Student: The target is translation initiation factor IF-2 from Cellulophaga, possibly a single domain of it: MKNIYYSAIFLLCASYTQAQEGSININQDGNIQKLLDIYKSTEEDSDDFQIQIYNGSLSGANSKKSNLDADFPDWKTKIDHVDTDYRVRIKDIKTALEAERKYLEVRKKYPAAIIITPK

The starting nanobody is: EVQLLESGGGEVQPGGSLRLSCAASGFTFSSAYMSWYRQAPGKQREWVSIILSSGRTGYAESVKGRFTISRDNAKNTLYLQMSSLRAEDTAVYYCAREPIVLYSNSGSNYPQYWGQGTLVTVKP

Predicted starting complex, target first:
Amino acid sequence: MKNIYYSAIFLLCASYTQAQEGSININQDGNIQKLLDIYKSTEEDSDDFQIQIYNGSLSGANSKKSNLDADFPDWKTKIDHVDTDYRVRIKDIKTALEAERKYLEVRKKYPAAIIITPK
Amino acid sequence: EVQLLESGGGEVQPGGSLRLSCAASGFTFSSAYMSWYRQAPGKQREWVSIILSSGRTGYAESVKGRFTISRDNAKNTLYLQMSSLRAEDTAVYYCAREPIVLYSNSGSNYPQYWGQGTLVTVKP
């Protein structure tokens, strides 16, 4: 029983450590700064609400983003590459109220839209 | 376990009214985004209406002004009041819980939790 507890806790910690600690020893010149900028950009996006209207192929994402930009030219949109998929997302949404307003509006034309909440 | 159970369907004449209900259990209903979808024979399932946890609502253009979505959080029940019904409203109506995705999760854009449906027939 005691050894089972230690083994289970160790496995969970190792798993979380590998996932959370995805840290690398980055001590390079200009390439390190690019990697840091990517991390900073990802972290700042995690503080925002987002609305995803598409998840799939790159060509599908390009088509959907083009339509979305035509429908809502004042909104900031981006294609995010996540795993093997490309996602069309509405960005720079700072409040739940703004997220709800844009979500209801975009759903009229993109009924598969979903809200992505911040961290 | 998430359960959604629709009721209130039936036959109605053009111009008539029906009220659909969806009893929900197995999740925190008051914090969920809830929708109605419908599927006519031989057609794809289409979105009809949504109500957010805040109470704000949205409608497909085809039903705007005729249908009213509402929720009773104390009874864990979603409603669709349908008025001025037309033959093209004939369909099986489904209650659904919409996905809300946490940051870093890329989950499906399509609801994974549906009721079994209730049939609405508007006689021609």

Tutor: Every structure here is predicted, and every binding outcome is inferred from those structures rather than measured.

Student: What happens with L52Y+L102W+N109Y, in the binder's CDR2 and CDR3?

Tutor: The modelled interface deteriorates sharply. In the starting design, our baseline, binder L52 rests against target E100, Y103 and L104, binder N109 hydrogen-bonds to target Q52 and the A112 backbone, and binder L102 makes little contact. The variant cannot be placed reliably. Larger aromatic side chains may crowd the site, but no single replacement can be blamed.

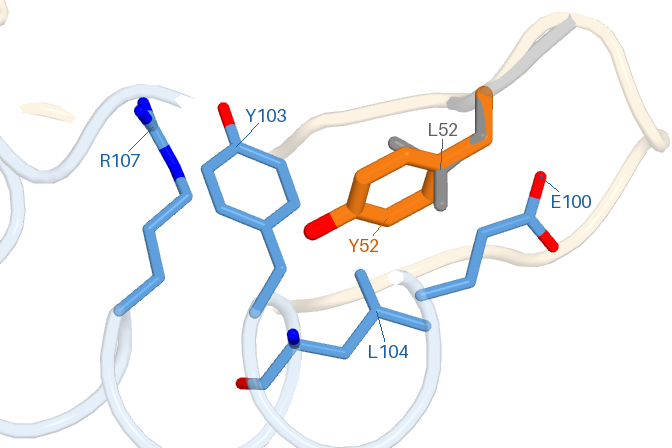
L52Y overlaid on the baseline pose, with the old side chain gray, the new one orange, and target E100, Y103, L104 and R107 blue. Throughout, dashed lines are the polar contacts of just the one model drawn; the discussion ignores those that don't recur across predictions.

Student: What about L52K alone?

Tutor: Again the modelled interface deteriorates greatly, and no dependable pose emerges. Leucine offers a compact nonpolar surface to the target helix, whereas lysine probably brings a charge that is costly to bury there.

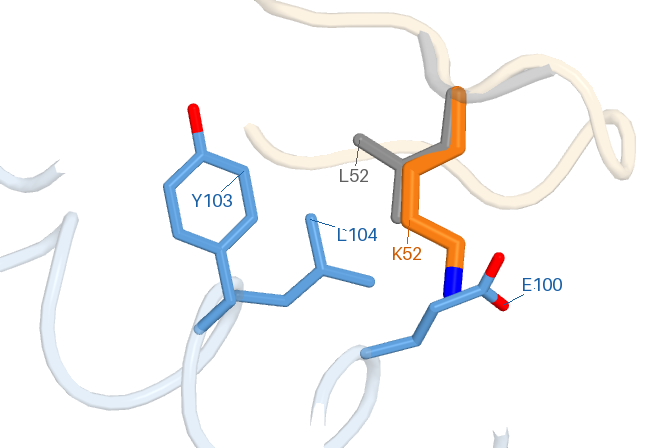
L52K overlaid on the baseline pose, beside target E100, Y103 and L104.

Student: How does R56S in CDR2 fare?

Tutor: The modelled interface is essentially unchanged. Binder R56 lies against target L104, while serine only grazes target E100 and L104. That suggests the arginine brings little net benefit. The baseline stays.

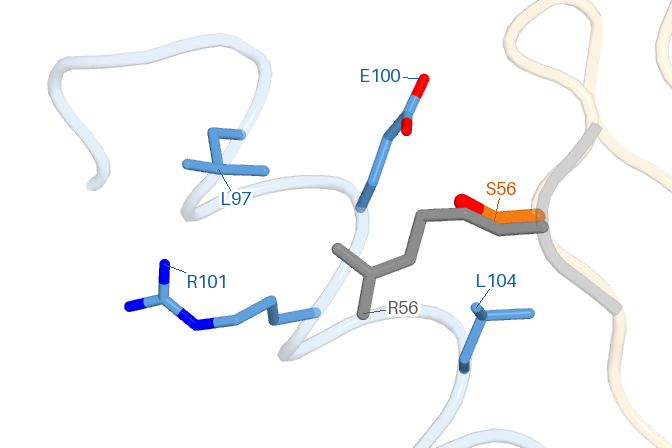
R56S with target L97, E100, R101 and L104.

Student: And N105E in CDR3?

Tutor: The modelled interface holds steady. Neither asparagine nor glutamate keeps a consistent contact with the target, so the added charge seems to have no partner.

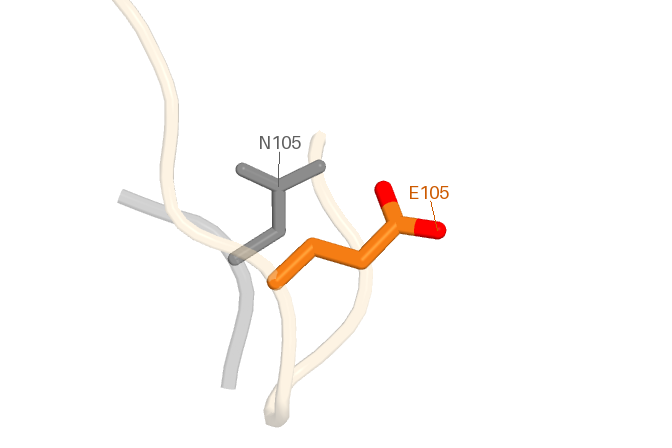
N105E, with no target residue near enough to draw.

Student: What does T57F do in CDR2?

Tutor: It leaves the modelled interface about level. Threonine and phenylalanine both just brush target L104, so the ring apparently finds little to cover. Binder V101 gains a backbone hydrogen bond to target T117, without an evident benefit, and the replacement is not kept.

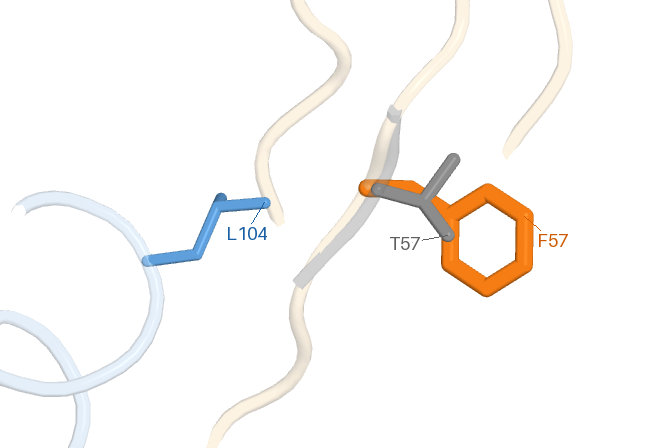
T57F beside target L104.

Student: How does L52W compare with the baseline?

Tutor: The modelled interface deteriorates, though less severely than with lysine. Leucine's fit against target E100, Y103 and L104 gives way to an uncertain pose. Tryptophan is also hydrophobic, so size and shape probably matter here too.

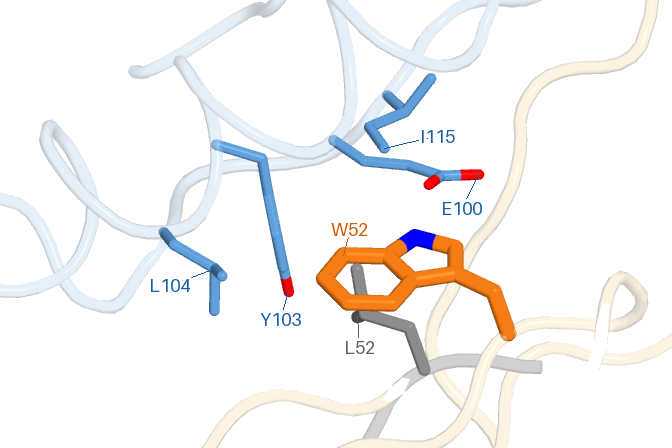
L52W with target E100, Y103, L104 and I115.

Student: What comes of N105D?

Tutor: There is no appreciable change in the modelled interface. Aspartate, like asparagine and glutamate, forms no lasting target contact, which fits a position outside the binding surface.

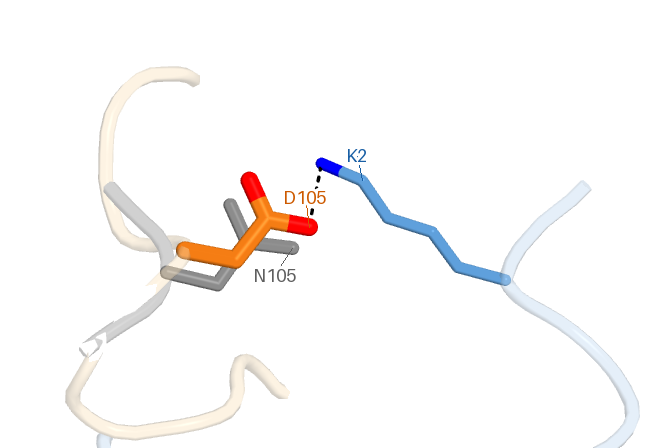
N105D and target K2, with the old binder overlaid on the new pose.

Student: And I50Y, in CDR2?

Tutor: That round brings a large deterioration of the modelled interface. Binder I50 sits against target Y103 and R107, and with tyrosine there is no trustworthy placement. The space may be too tight for a long, rigid ring.

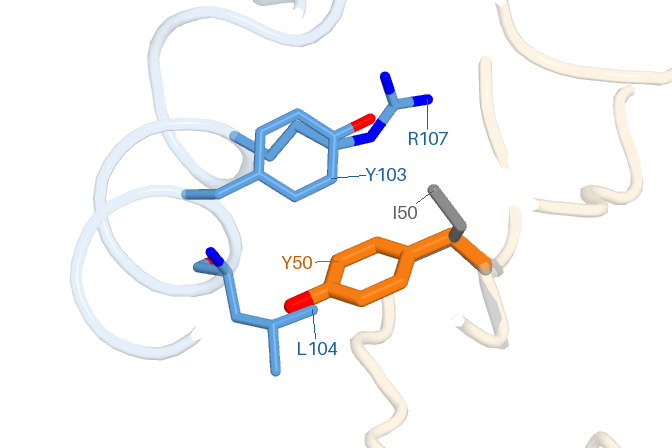
I50Y overlaid on the baseline pose, near target Y103, L104 and R107.

Student: What about S54Y+R56S+S106N, across CDR2 and CDR3?

Tutor: The modelled interface deteriorates, and the pose becomes uncertain. In the baseline, binder S54 hydrogen-bonds to target E100, while binder S106 hardly reaches target R87. Since R56S alone is neutral, losing the small hydroxyl side chain at 54 is a plausible cause, though this round does not isolate it.

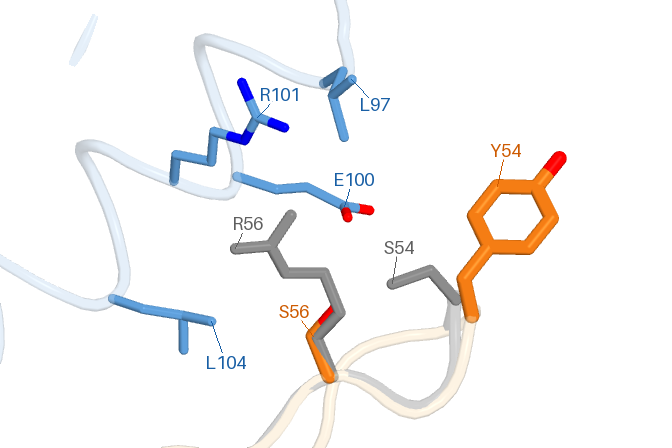
S54Y+R56S overlaid on the baseline pose, with target L97, E100, R101 and L104.

Student: How does V101I in CDR3 turn out?

Tutor: The modelled interface improves. Binder V101 pairs its backbone with those of target I115 and T117, as neighbouring strands do, and its side chain meets target I116. Isoleucine keeps all this and also reaches target I114. Its extra carbon probably covers the hydrophobic strand more fully. V101I joins the baseline.

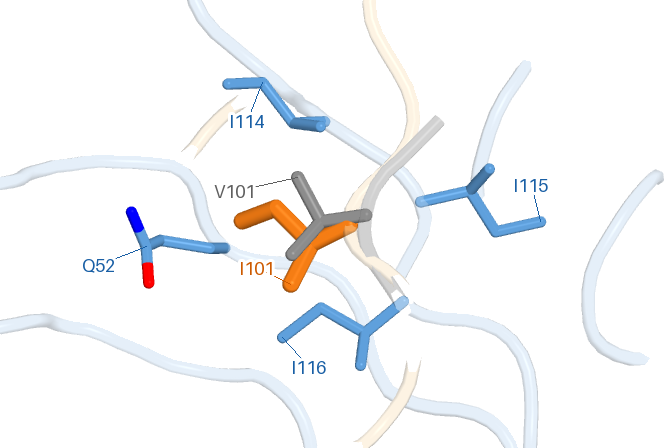
V101I with target Q52, I114, I115 and I116.

Student: On that baseline, what does R56L do?

Tutor: It improves the modelled interface. Here binder R56 touches target L97 and L104 and forms a salt bridge with target E100, but it also lies near the positive target R101. Leucine nestles against target E100 and L104 without that repulsion. Binder Y33 and S53 gain hydrogen bonds to target E100, while binder I50 loses contact with target R107. Serine also removes the charge, with no gain on the earlier baseline, so nonpolar packing likely matters. R56L is carried forward.

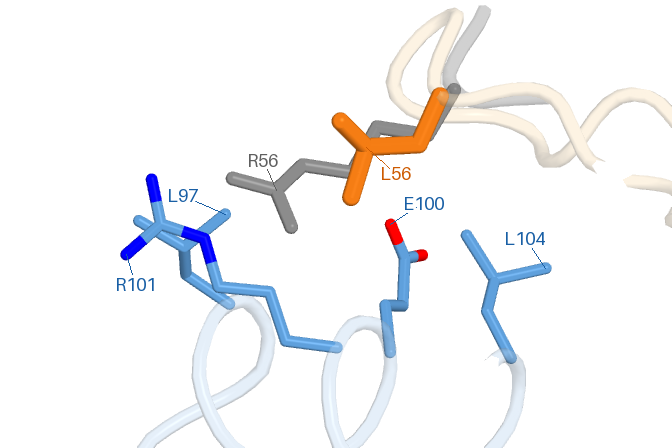
R56L with target L97, E100, R101 and L104.

Student: What is the effect of E98P in CDR3?

Tutor: The modelled interface deteriorates severely. Binder E98 forms a salt bridge with target R107, and the proline variant has no reliable pose. Proline cannot supply that charge and may also distort the loop.

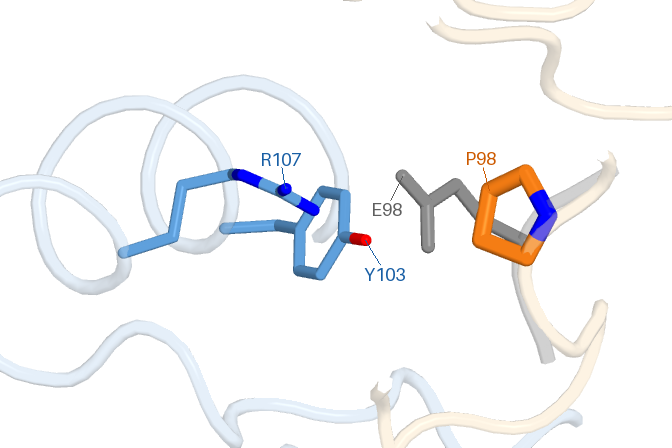
E98P overlaid on the baseline pose, beside target Y103 and R107.

Student: And T57S?

Tutor: The modelled interface stays much the same. Either side chain only skims target L104. Binder I50 regains contact with target R107 as binder L56 loses it with target L104. Position 57 seems tolerant, and the baseline keeps threonine.

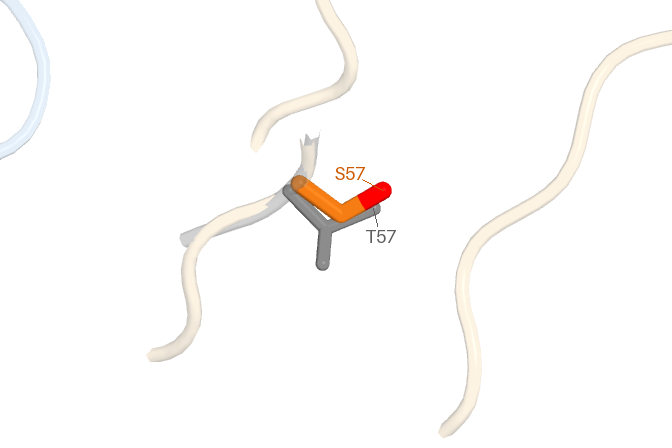
T57S, with no target residue within drawing range.

Student: What happens with Y33H+S54I+P99D, spanning all three CDRs?

Tutor: A steep deterioration of the modelled interface follows. In the baseline, binder Y33 lies against target E100, Y103 and I115, binder Y33 and S54 hydrogen-bond to that glutamate, and binder P99 rests on target I114. The variant cannot be positioned with confidence. Lost hydroxyls or a charge beside the hydrophobic strand could be responsible, but their effects cannot be separated.

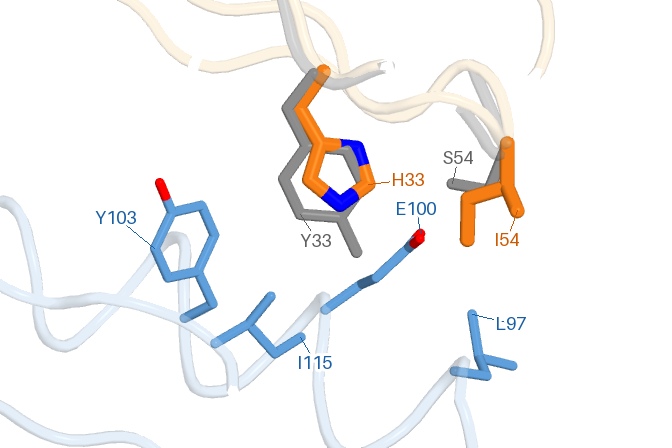
Y33H+S54I overlaid on the baseline pose, with target L97, E100, Y103 and I115.

Student: How about S53D in CDR2?

Tutor: The modelled interface deteriorates sharply. Binder S53 hydrogen-bonds to target E100, whereas aspartate sets a negative charge next to it. Binder Y33 also loses its contacts with that glutamate. Repulsion probably outweighs the contacts that binder Y37 and I50 gain with target R107.

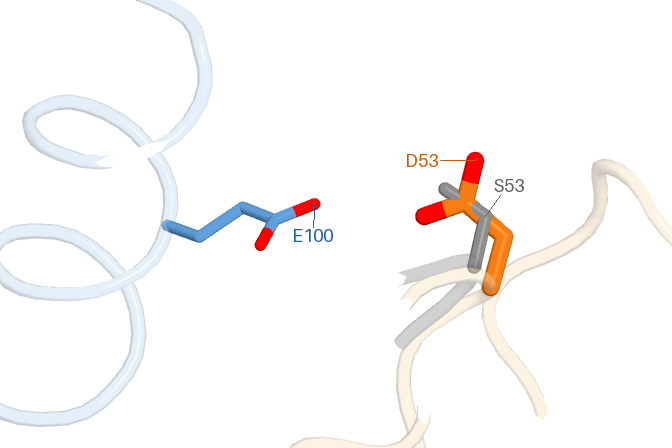
S53D beside target E100.

Student: What does E98R give?

Tutor: Here too the modelled interface deteriorates greatly. The salt bridge to target R107 disappears, and the new arginine merely grazes target I114. The binder shifts, making some new contacts but losing the packing of its I50 and P99 and the backbone pairing of its I101 with target I115. Together with E98P, this points to a need for negative charge at binder position 98.

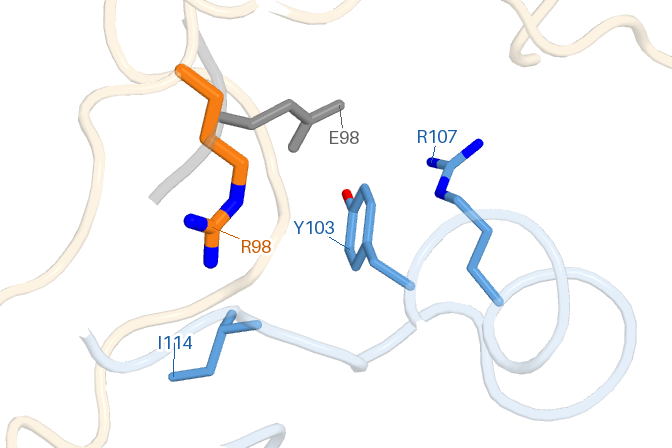
E98R with target Y103, R107 and I114.

Student: And Y33F+G58D+Y103G, with a replacement in each CDR?

Tutor: With these, the modelled interface improves. Binder F33 gives up the hydrogen bond to target E100 but keeps the ring against target E100, Y103 and I115. Binder D58, like the glycine, lightly touches target L104, and also brushes target K108, whose charge may suit it. Binder G103 sheds the tyrosine's contacts with target S46, P118 and K119, but retains backbone pairing with target T117 and adds a hydrogen bond there. The contacts do not reveal which replacement helps, and all three enter the baseline.

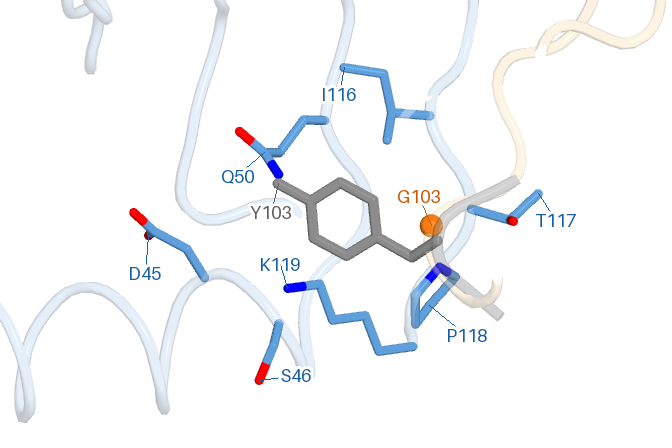
Binder Y103G with target residues including S46, T117, P118 and K119.

Student: What about L52N+G103D+S104A, in CDR2 and CDR3?

Tutor: The modelled interface deteriorates by a wide margin. Binder N52 trades leucine's packing for a hydrogen bond to target E100, and binder D103 loses the pairing with target T117. Binder residue 104 moves from the edge of target P118 and K119 to form backbone hydrogen bonds with target R87 and R89. The shifted pose adds a salt bridge between binder D58 and target R101, but pulls binder F33 and I50 off target Y103. Both helix and strand contacts seem disrupted, with no single cause isolated.

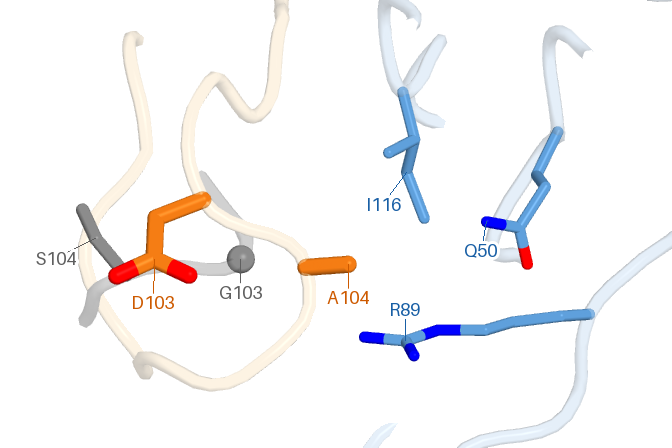
G103D+S104A near target Q50, R89 and I116, with the old binder overlaid on the new pose.

Student: Which design ranks highest overall?

Tutor: The one carrying Y33F+R56L+G58D+V101I+Y103G, whose modelled interface is confidently placed and greatly improved over the start. Its sequence is: EVQLLESGGGEVQPGGSLRLSCAASGFTFSSAFMSWYRQAPGKQREWVSIILSSGLTDYAESVKGRFTISRDNAKNTLYLQMSSLRAEDTAVYYCAREPIILGSNSGSNYPQYWGQGTLVTVKP

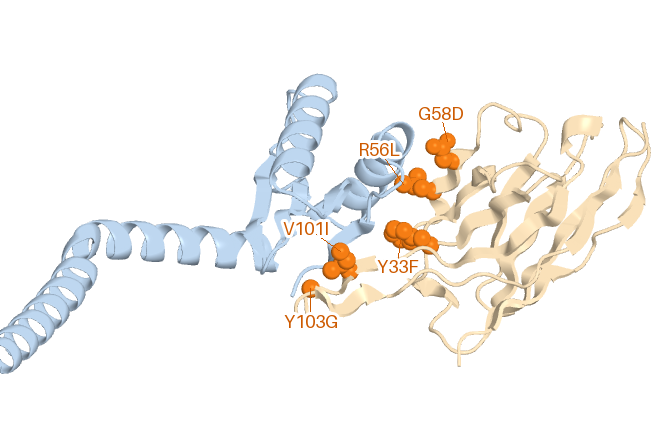
The whole final complex, with the target pale blue, the binder pale orange and side chains that differ from the start as orange spheres.

Student: What does this target want from a binder?

Tutor: Against the target helix bearing E100, Y103 and L104, the predictions favor an aromatic ring at binder position 33 and medium-sized aliphatic side chains at 50, 52 and 56. They also favor small hydrogen-bond donors at binder 53 and 54 for target E100, and glutamate at binder 98 for target R107.

Along the target strand from I114 to T117, they favor nonpolar packing by binder P99 and I101, with backbone pairing through binder 101 and 103, where glycine suffices. Binder positions 57 and 105 appear to offer little. For predicted binding, the things to avoid are bulky rings at binder 50 or 52, lysine at 52, a negative charge at 53 and loss of the acid at 98.